The target was a bacterial noncanonical pyrimidine nucleotidase of the YjjG family, possibly just one domain of it.

Target sequence: MSDLKPKFIYFDLDDTLLDHKKAEQNGLKDVHRHFEEFNDISLDSLIATYHTINKGLWEEYGRGEIDRHILHRRRFEETFIELGISAALYEEAGKVYMNYYRNHWEWIAGAEEAFDRIRATYNVGIITNGFAETQWMKIKQFGFEEMVSQIVISEEIGVMKPHPKIFDHSTELVGIERSDILYVGDSLTSDVEGGKAAGWKVAWYTSNPDKKGIELADIVFNDFEELIDRIKA

The binder was a 119-residue nanobody, and both chains are numbered sequentially rather than by an antibody scheme.

Starting sequence: EVQLVESGGGLVQPGGSLRLSCAASGRVNLLNAMGWFRQAPGQEREFVALIKNFSGRTDYSDSAKGRFTISRDNAKNTVYLQMNSLKPEDTGVYFCAAIRYIRDLYVYWGQGTQVTVSS

Structure prediction before any mutation:
Amino acid sequence: MSDLKPKFIYFDLDDTLLDHKKAEQNGLKDVHRHFEEFNDISLDSLIATYHTINKGLWEEYGRGEIDRHILHRRRFEETFIELGISAALYEEAGKVYMNYYRNHWEWIAGAEEAFDRIRATYNVGIITNGFAETQWMKIKQFGFEEMVSQIVISEEIGVMKPHPKIFDHSTELVGIERSDILYVGDSLTSDVEGGKAAGWKVAWYTSNPDKKGIELADIVFNDFEELIDRIKA
Amino acid sequence: EVQLVESGGGLVQPGGSLRLSCAASGRVNLLNAMGWFRQAPGQEREFVALIKNFSGRTDYSDSAKGRFTISRDNAKNTVYLQMNSLKPEDTGVYFCAAIRYIRDLYVYWGQGTQVTVSS
Repeated sequence: MSDLKPKFIYFDLDDTLLDHKKAEQNGLKDVHRHFEEFNDISLDSLIATYHTINKGLWEEYGRGEIDRHILHRRRFEETFIELGISAALYEEAGKVYMNYYRNHWEWIAGAEEAFDRIRATYNVGIITNGFAETQWMKIKQFGFEEMVSQIVISEEIGVMKPHPKIFDHSTELVGIERSDILYVGDSLTSDVEGGKAAGWKVAWYTSNPDKKGIELADIVFNDFEELIDRIKA
Repeated sequence: EVQLVESGGGLVQPGGSLRLSCAASGRVNLLNAMGWFRQAPGQEREFVALIKNFSGRTDYSDSAKGRFTISRDNAKNTVYLQMNSLKPEDTGVYFCAAIRYIRDLYVYWGQGTQVTVSS
């Protein structure tokens, strides 16, 4: 394994720097507690059903088949139908979820310290899939505007990672050689495959690496100290 | 917070040269570009030259092309404007600008330095 000396580092936000999965689960726990209709339905059933449906909807959204309003409606509407709960509750469930979800945002363990060390040595930016309003709330809450030189949000670009356009746009913002850009992210598809296809170097944050990702990524790590050692931050 | 300190202005004859400097301090690593604007009496502030922080690419107004050169010393966080073949029309206050573009454009301004071109 060779050390990397990038000239610019882009970070994914959710599940790389911020613990979106934990916030989502806690937000769903609050939805579960909020509605009496869940008295005979386990939290685990709600979480599993929501994750299956939401994943599929994000794939449809990424392909341009549905818009954000349809996604926001259907993720609760379809989840409630599958669980035998009135779909008419979807609008209230969406509002309850979003209010609680945004109260559960936290750094991934070790990520804040590592990010501060890395940005003391390297110029850094953020690329994130998500809706502009939500991602800007995260960015403001955690002070990222004061930490990075570039912020790229998929909704503002009109395409999501791994679509080449978002990576091409992000490359142009920095204006250096593609092989001098390191991308740090957790998603095999959005971050690893997308970043490698753009000609970037990629550091894959995962506790469960698979053969494809190990062969593609330039760095595979589950401890931010490993990343720091590999880029000599 | 970014602070900008200009220097290098003065009185010069037509055809002469001046070199302006702008030293940046504070959160300079967050900036996207630095450059120069100028303002003649009774006129609006106008763009002169820009240099991008990461790529080093430069952009010039039509009136500056061929006569002015913008450059950057990254170690000193200082941007220079070399002004050659100066004309009376170049007279004005020259402001250093530091540009940050995240969602909205933010421009930090220096206090300005006077350039006077007269016989």

The site centred on the target's Glu145 to Ile151, an acidic loop running into a strand. Around it lay Arg119 to Asn123, Trp136, Glu156 and a largely nonpolar patch containing Phe8 and Val174. The effects on binding described here come from calculations on modelled structures, with nothing measured experimentally.

In the starting model, CDR1 met the central loop through Arg27, Leu30 and Asn32. CDR2 placed Phe54 on the nonpolar patch and Ser55 against target Gly175. From CDR3, Arg100, Ile102 and Arg103 reached target Glu145, Ile151 and Trp136 respectively, with Arg103 also forming a salt bridge to target Glu156.

## Step 1: L30Y, S55R and Y101Q

With L30Y, S55R and Y101Q together, predicted engagement of the target stayed about the same. The nanobody, however, adopted a different pose. Its Tyr30 lost leucine's contacts with target Glu146 to Val148, and Gln101 made a backbone hydrogen bond to target Arg119. Arg55 left target Gly175 to lie against Trp136 and hydrogen-bond to the backbones of Ser149 and Ile151. One set of contacts had apparently been traded for a comparable one, and the starting design was kept.

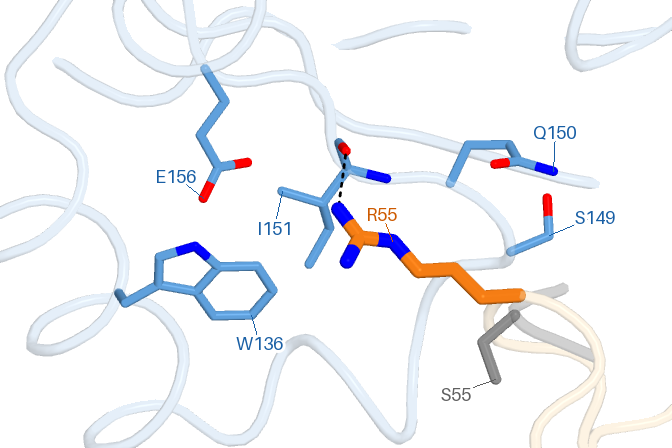
S55R near target Trp136, Ser149 and Ile151, with the old binder laid onto the new pose (old side chain gray, new one orange, target residues blue). Throughout, dashed lines are the polar contacts of just the one model drawn; the text counts only contacts that most of the models share.

## Step 2: N29R

Given N29R in CDR1, the model expected improved binding. Asn29 had only brushed target Arg119, Asn123 and Ser149, and arginine extended that light contact to Ala120, Thr121 and Tyr122. Its greater reach probably helped, even though binder Glu1 now sat near the like charge of target Glu146. The swap was carried forward.

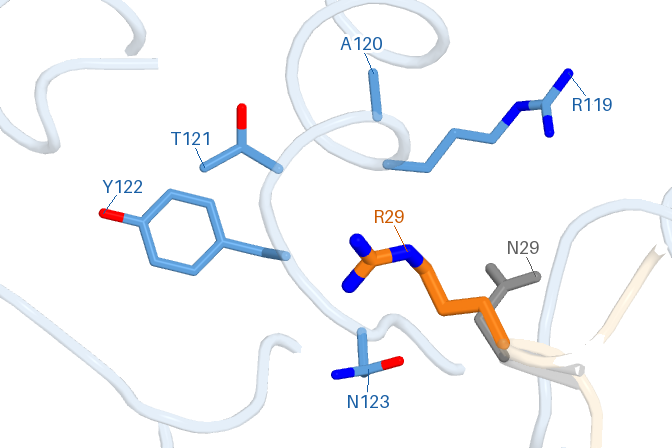
N29R beside target Arg119 to Asn123.

## Step 3: F54M

For predicted binding, F54M in CDR2 was beneficial. Methionine kept the ring's contacts with target Phe8, Asn123 and Val174 and added Lys7 and Ile176, suggesting that a flexible hydrophobic chain followed this surface better than a rigid ring. Binder Arg29 also settled against target Thr121 and hydrogen-bonded to the Ala120 backbone. Met54 joined the best design so far.

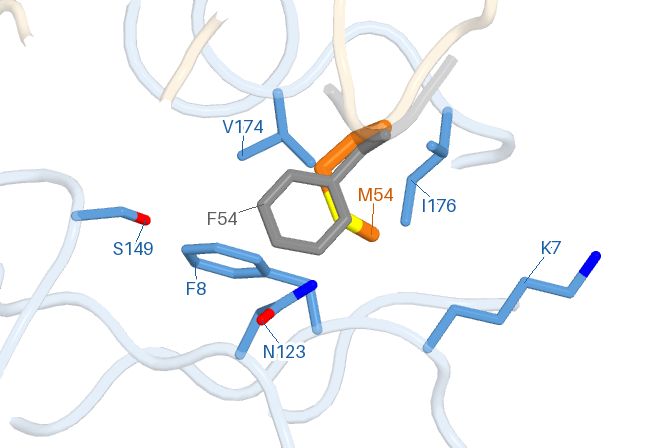
F54M among target Lys7, Phe8, Asn123, Val174 and Ile176.

## Step 4: N32K, R100L and R103E

Together, N32K, R100L and R103E were very harmful to computed binding. Binder Asn32 and Arg100 had hydrogen-bonded to the backbones of target Ser149 and Glu145, Arg100 had paired with target Glu146, and Arg103 had rested on target Trp136. The variant could not be placed reliably. Removing positive charge from CDR3 beside an acidic surface was a plausible cause, but no single swap could be blamed, and all were dropped.

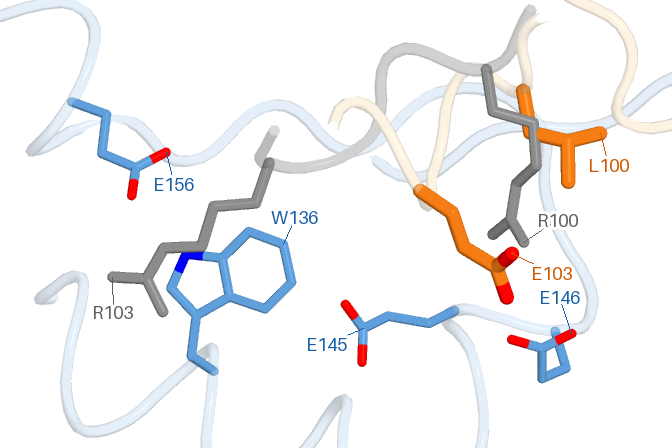
R103E and R100L laid onto the earlier pose, near target Trp136, Glu145, Glu146 and Glu156.

## Step 5: L31S

The prediction for L31S in CDR1 was that recognition would deteriorate. Neither side chain made a stable target contact, and binder Arg100 actually gained a hydrogen bond to the backbone of target Val148, so the contacts did not explain the loss. Leucine, which may have supported the shape of CDR1, stayed.

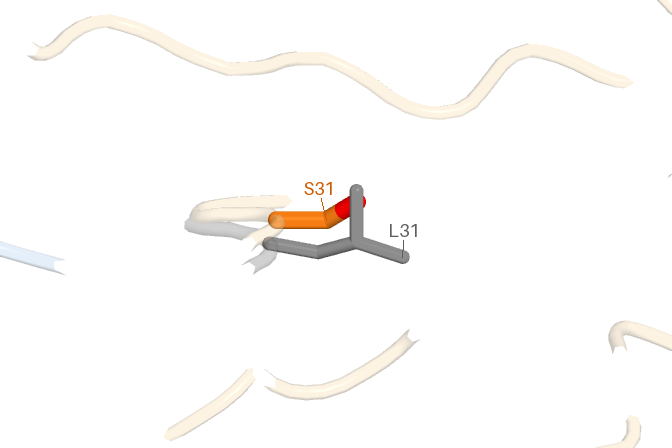
L31S, with no target residue close enough to draw.

## Step 6: S55H

Modelled engagement by the S55H variant waned sharply. The small Ser55 had sat against target Gly175, whereas histidine left the pose uncertain. A glycine lets a partner come close to the backbone, so there may have been little room for a ring. That would also fit step 1, where Arg55 appeared in a different pose. Serine was retained.

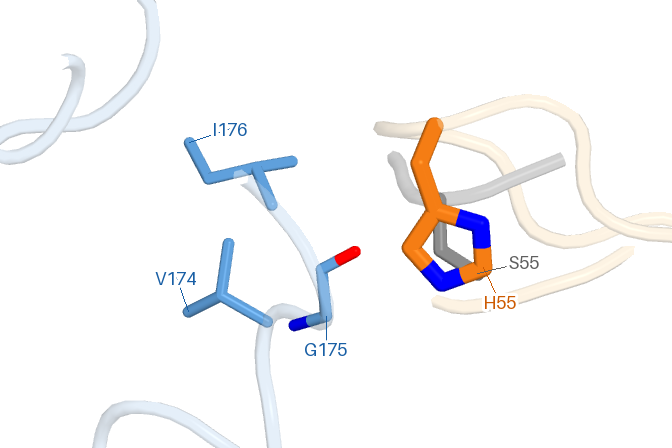
S55H beside target Val174, Gly175 and Ile176.

## Step 7: I102V

Given I102V in CDR3, the model expected essentially unaltered binding. The shorter valine still touched target Glu145, Ser149 and Ile151 but gave up Val148 and Gln150, while binder Met54 lost target Lys7. A smaller branched hydrophobe seemed sufficient but offered no advantage, so Ile102 remained.

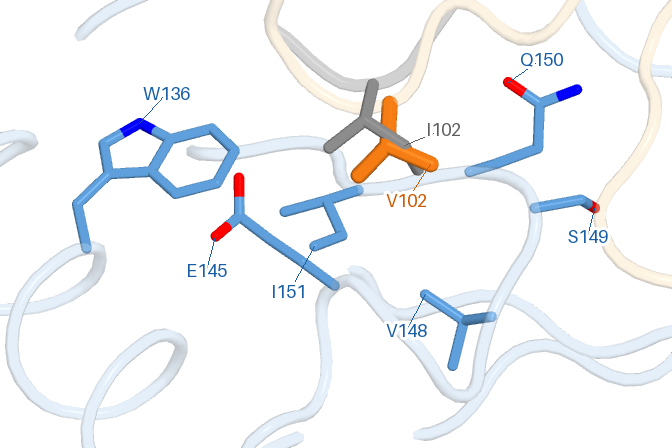
I102V with target Trp136, Glu145 and Val148 to Ile151.

## Step 8: R29N

For predicted binding, the reversal R29N was detrimental. Arginine had lain against target Thr121 and Asn123 and hydrogen-bonded to the backbones of Ala120 and Thr121, while asparagine only grazed the region. Binder Met54 and Ile102 also lost target Lys7 and Gln150, respectively. As in step 2, a long hydrogen-bond donor appeared to suit this helix end, where backbone carbonyls tend to be exposed. Arg29 was kept.

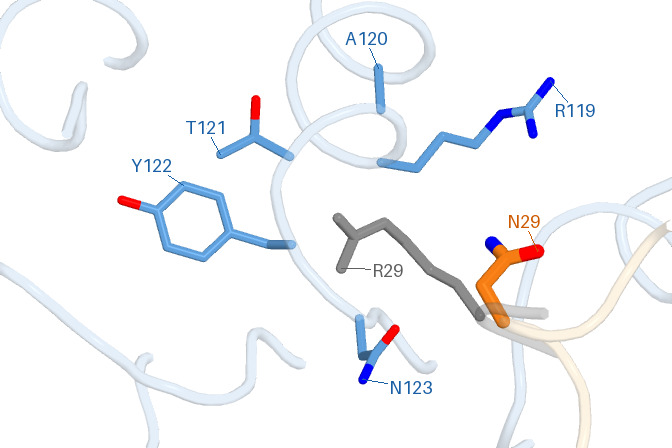
R29N alongside target Arg119 to Asn123.

## Step 9: R29H, L31T and M54A

Combining R29H, L31T and M54A did great harm to computed binding. No dependable pose emerged. Histidine probably could not match arginine's reach to target Ala120 and Thr121, alanine offered little to the patch around target Phe8, and threonine put a polar group at binder position 31 again. Their shares of the loss could not be separated, and none was adopted.

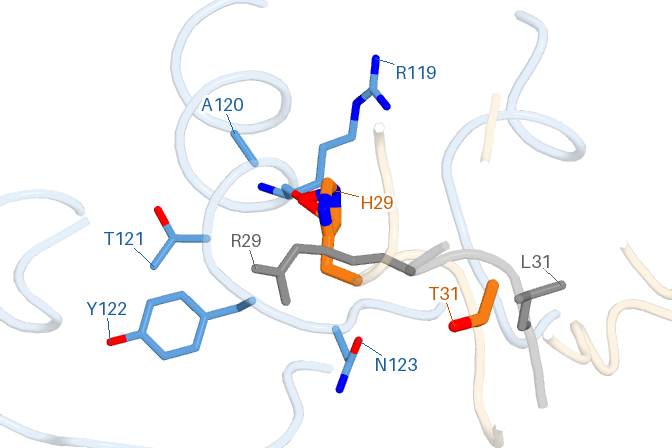
R29H and L31T with target Arg119 to Asn123.

## Step 10: R100W

With R100W, recognition was predicted to deteriorate severely. Arginine had supplied a hydrogen bond to the backbone of target Glu145 and a salt bridge to Glu146, and the tryptophan variant had no trustworthy placement. A bulky neutral ring cannot form that ion pair, so lost charge, poor fit or both were likely responsible. The swap was discarded.

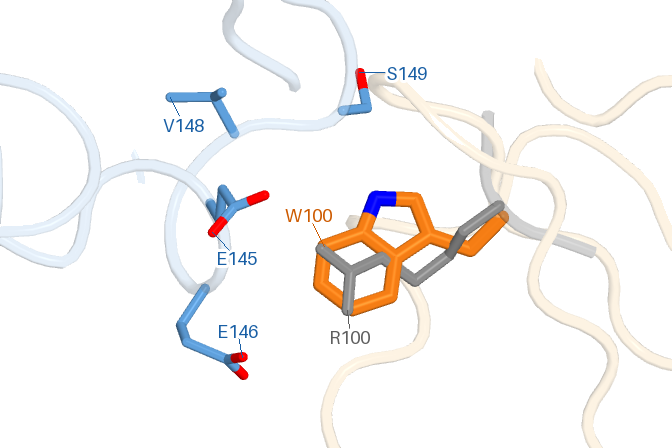
R100W near target Glu145, Glu146, Val148 and Ser149.

## Step 11: R100Q, Y101A and R103H

Predicted engagement fell steeply with R100Q, Y101A and R103H. Binder Tyr101 had only skimmed target Ser149 and Gln150, but the arginines had held target Glu145, Glu146 and Trp136. The new pose was unresolved. Loss of CDR3's positive charge again offered an explanation, though the swaps were not isolated, and the best design so far stood.

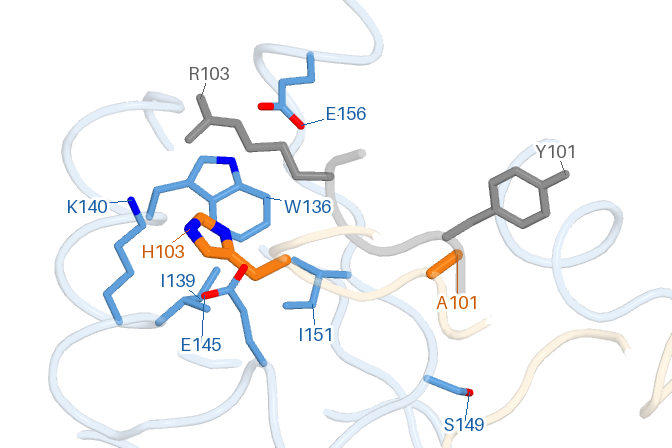
R103H and Y101A laid onto the earlier pose, with target residues including Trp136, Lys140, Ser149 and Glu156.

## Step 12: R27S and L30I

Given R27S and L30I in CDR1, the model expected better binding. Arg27 had by then only a glancing contact with target Glu146, and serine made no lasting one. Ile30 kept target Met147 and Val148 but lost Glu146, and binder Ile102 lost target Gln150. These contacts did not account for the gain, nor could it be assigned to either swap. Both were carried forward.

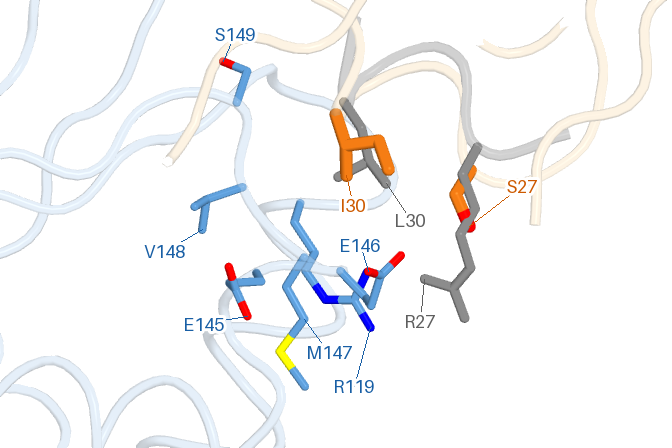
L30I and R27S with target Arg119 and Glu145 to Ser149.

## Step 13: R29L, I102H and R103V

For predicted binding, R29L, I102H and R103V together were strongly detrimental. The model found no convincing pose. Leucine's side chain could not replace the hydrogen bond from binder Arg29 to target Ala120. Histidine brought polarity where binder Ile102 had met target Trp136, Val148 and Ile151, and Val103 probably lacked the reach to Trp136. Any of these might have mattered, and all were dropped.

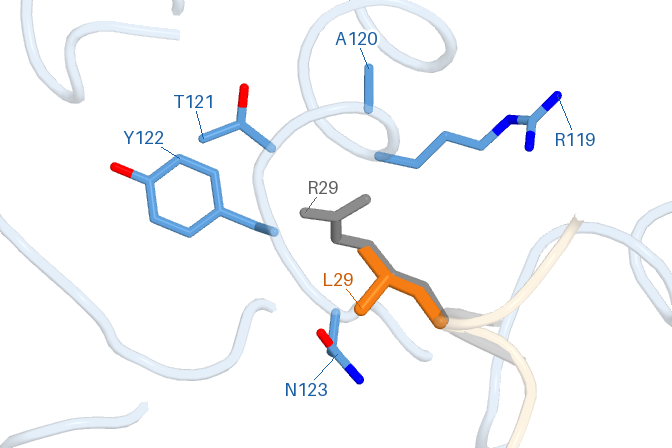
R29L laid onto the earlier pose, beside target Arg119 to Asn123.

## Step 14: Y101L

Y101L in CDR3 was of little consequence for computed binding. Neither tyrosine nor leucine held a steady contact with the target, which suggested that the aromatic ring was dispensable. The best design so far kept Tyr101.

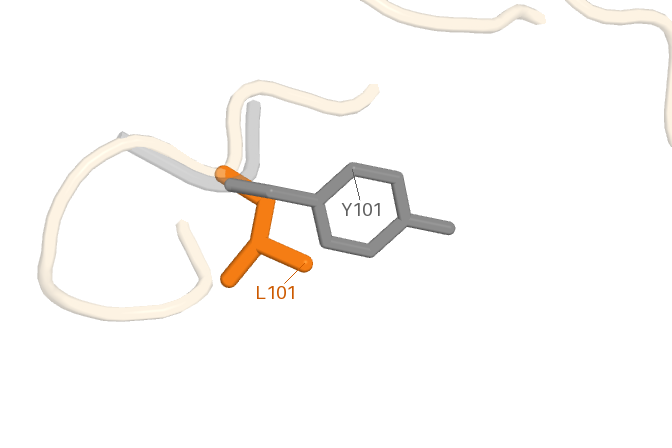
Y101L, with no target residue near enough to show.

## Step 15: S27D, L31F and R100Y

With S27D, L31F and R100Y, recognition was expected to worsen greatly. Binder Ser27 had made no stable contact and Leu31 had only brushed target Ser149, whereas Arg100 had gripped target Glu145 and Glu146. The variant's placement was unreliable. Losing that arginine echoed step 10, although an aspartate near the acidic loop or extra bulk at position 31 could also have hurt. None was kept.

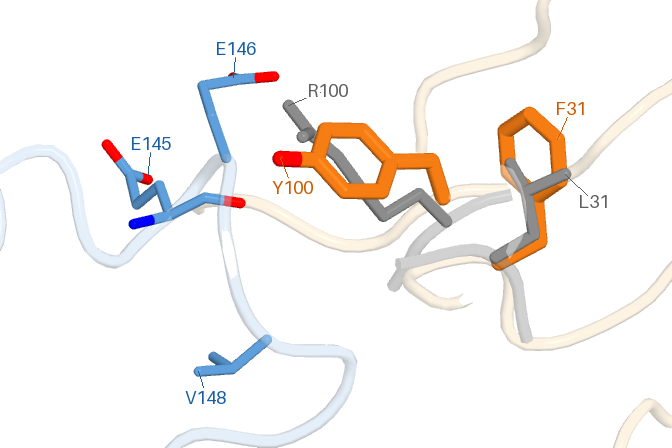
R100Y and L31F laid onto the earlier pose, near target Glu145, Glu146 and Val148.

## Step 16: S27N, R100K and Y101L

Predicted engagement strengthened with S27N, R100K and Y101L. Unlike serine, Asn27 hydrogen-bonded to the backbone of target Glu146. Lys100 preserved both the backbone bond to target Glu145 and the salt bridge to Glu146, while Leu101 just grazed target Ser149. Because Y101L alone had changed little, the gain probably involved the new hydrogen bond or the fit of lysine, though neither was tested alone. All three were retained.

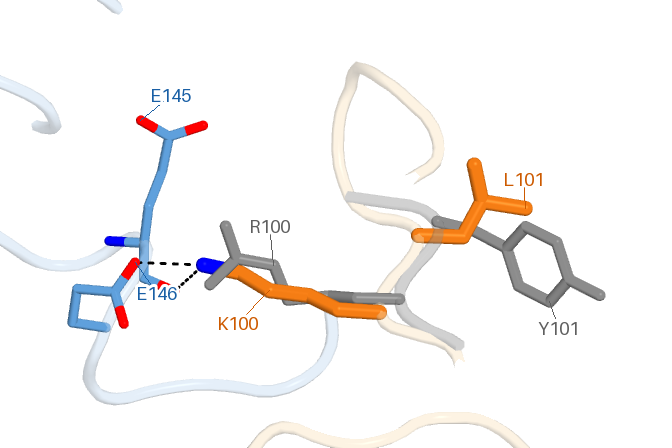
R100K and Y101L with target Glu145 and Glu146.

## The resulting design

The best design overall came from step 16 and differed from the start by R27N, N29R, L30I, F54M, R100K and Y101L. Its predicted binding was far better than the starting design's, and its interface was modelled with confidence.

Final sequence: EVQLVESGGGLVQPGGSLRLSCAASGNVRILNAMGWFRQAPGQEREFVALIKNMSGRTDYSDSAKGRFTISRDNAKNTVYLQMNSLKPEDTGVYFCAAIKLIRDLYVYWGQGTQVTVSS

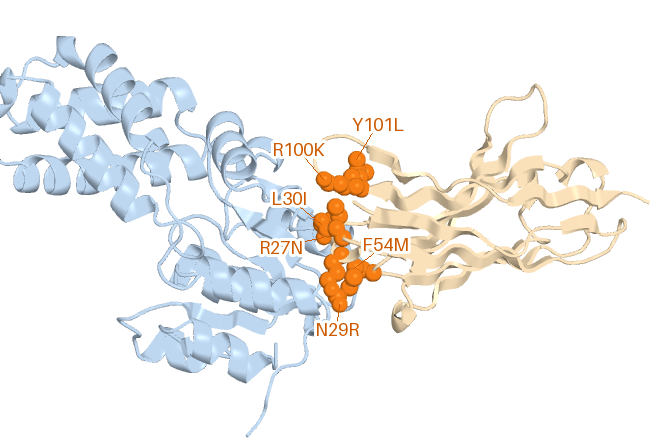
The final complex, with the target pale blue, the binder pale orange and side chains that differ from the start as orange spheres.

## What the target wanted

The predictions favored polar side chains that reached the target's exposed backbone. At binder position 100 this meant a flexible cation, arginine or lysine, bonding to target Glu145 and pairing with Glu146. At position 29 it meant arginine reaching target Ala120 and Thr121. Binder Asn27 and Asn32 added bonds to the central loop, and Arg103 met target Trp136 and Glu156, although their individual worth was not established.

For packing, the models favored aliphatic binder residues: methionine at 54 on the patch around target Phe8, isoleucine or valine at 102 against target Ile151 and, less certainly, isoleucine at 30 on target Met147 and Val148. They also favored keeping binder Ser55 and Leu31, the latter despite its scant contact, while position 101 accepted tyrosine or leucine. They argued against a neutral residue at 100, a shorter one at 29, bulk at 55 in this pose, and replacing several contact residues with unlike chemistry at once.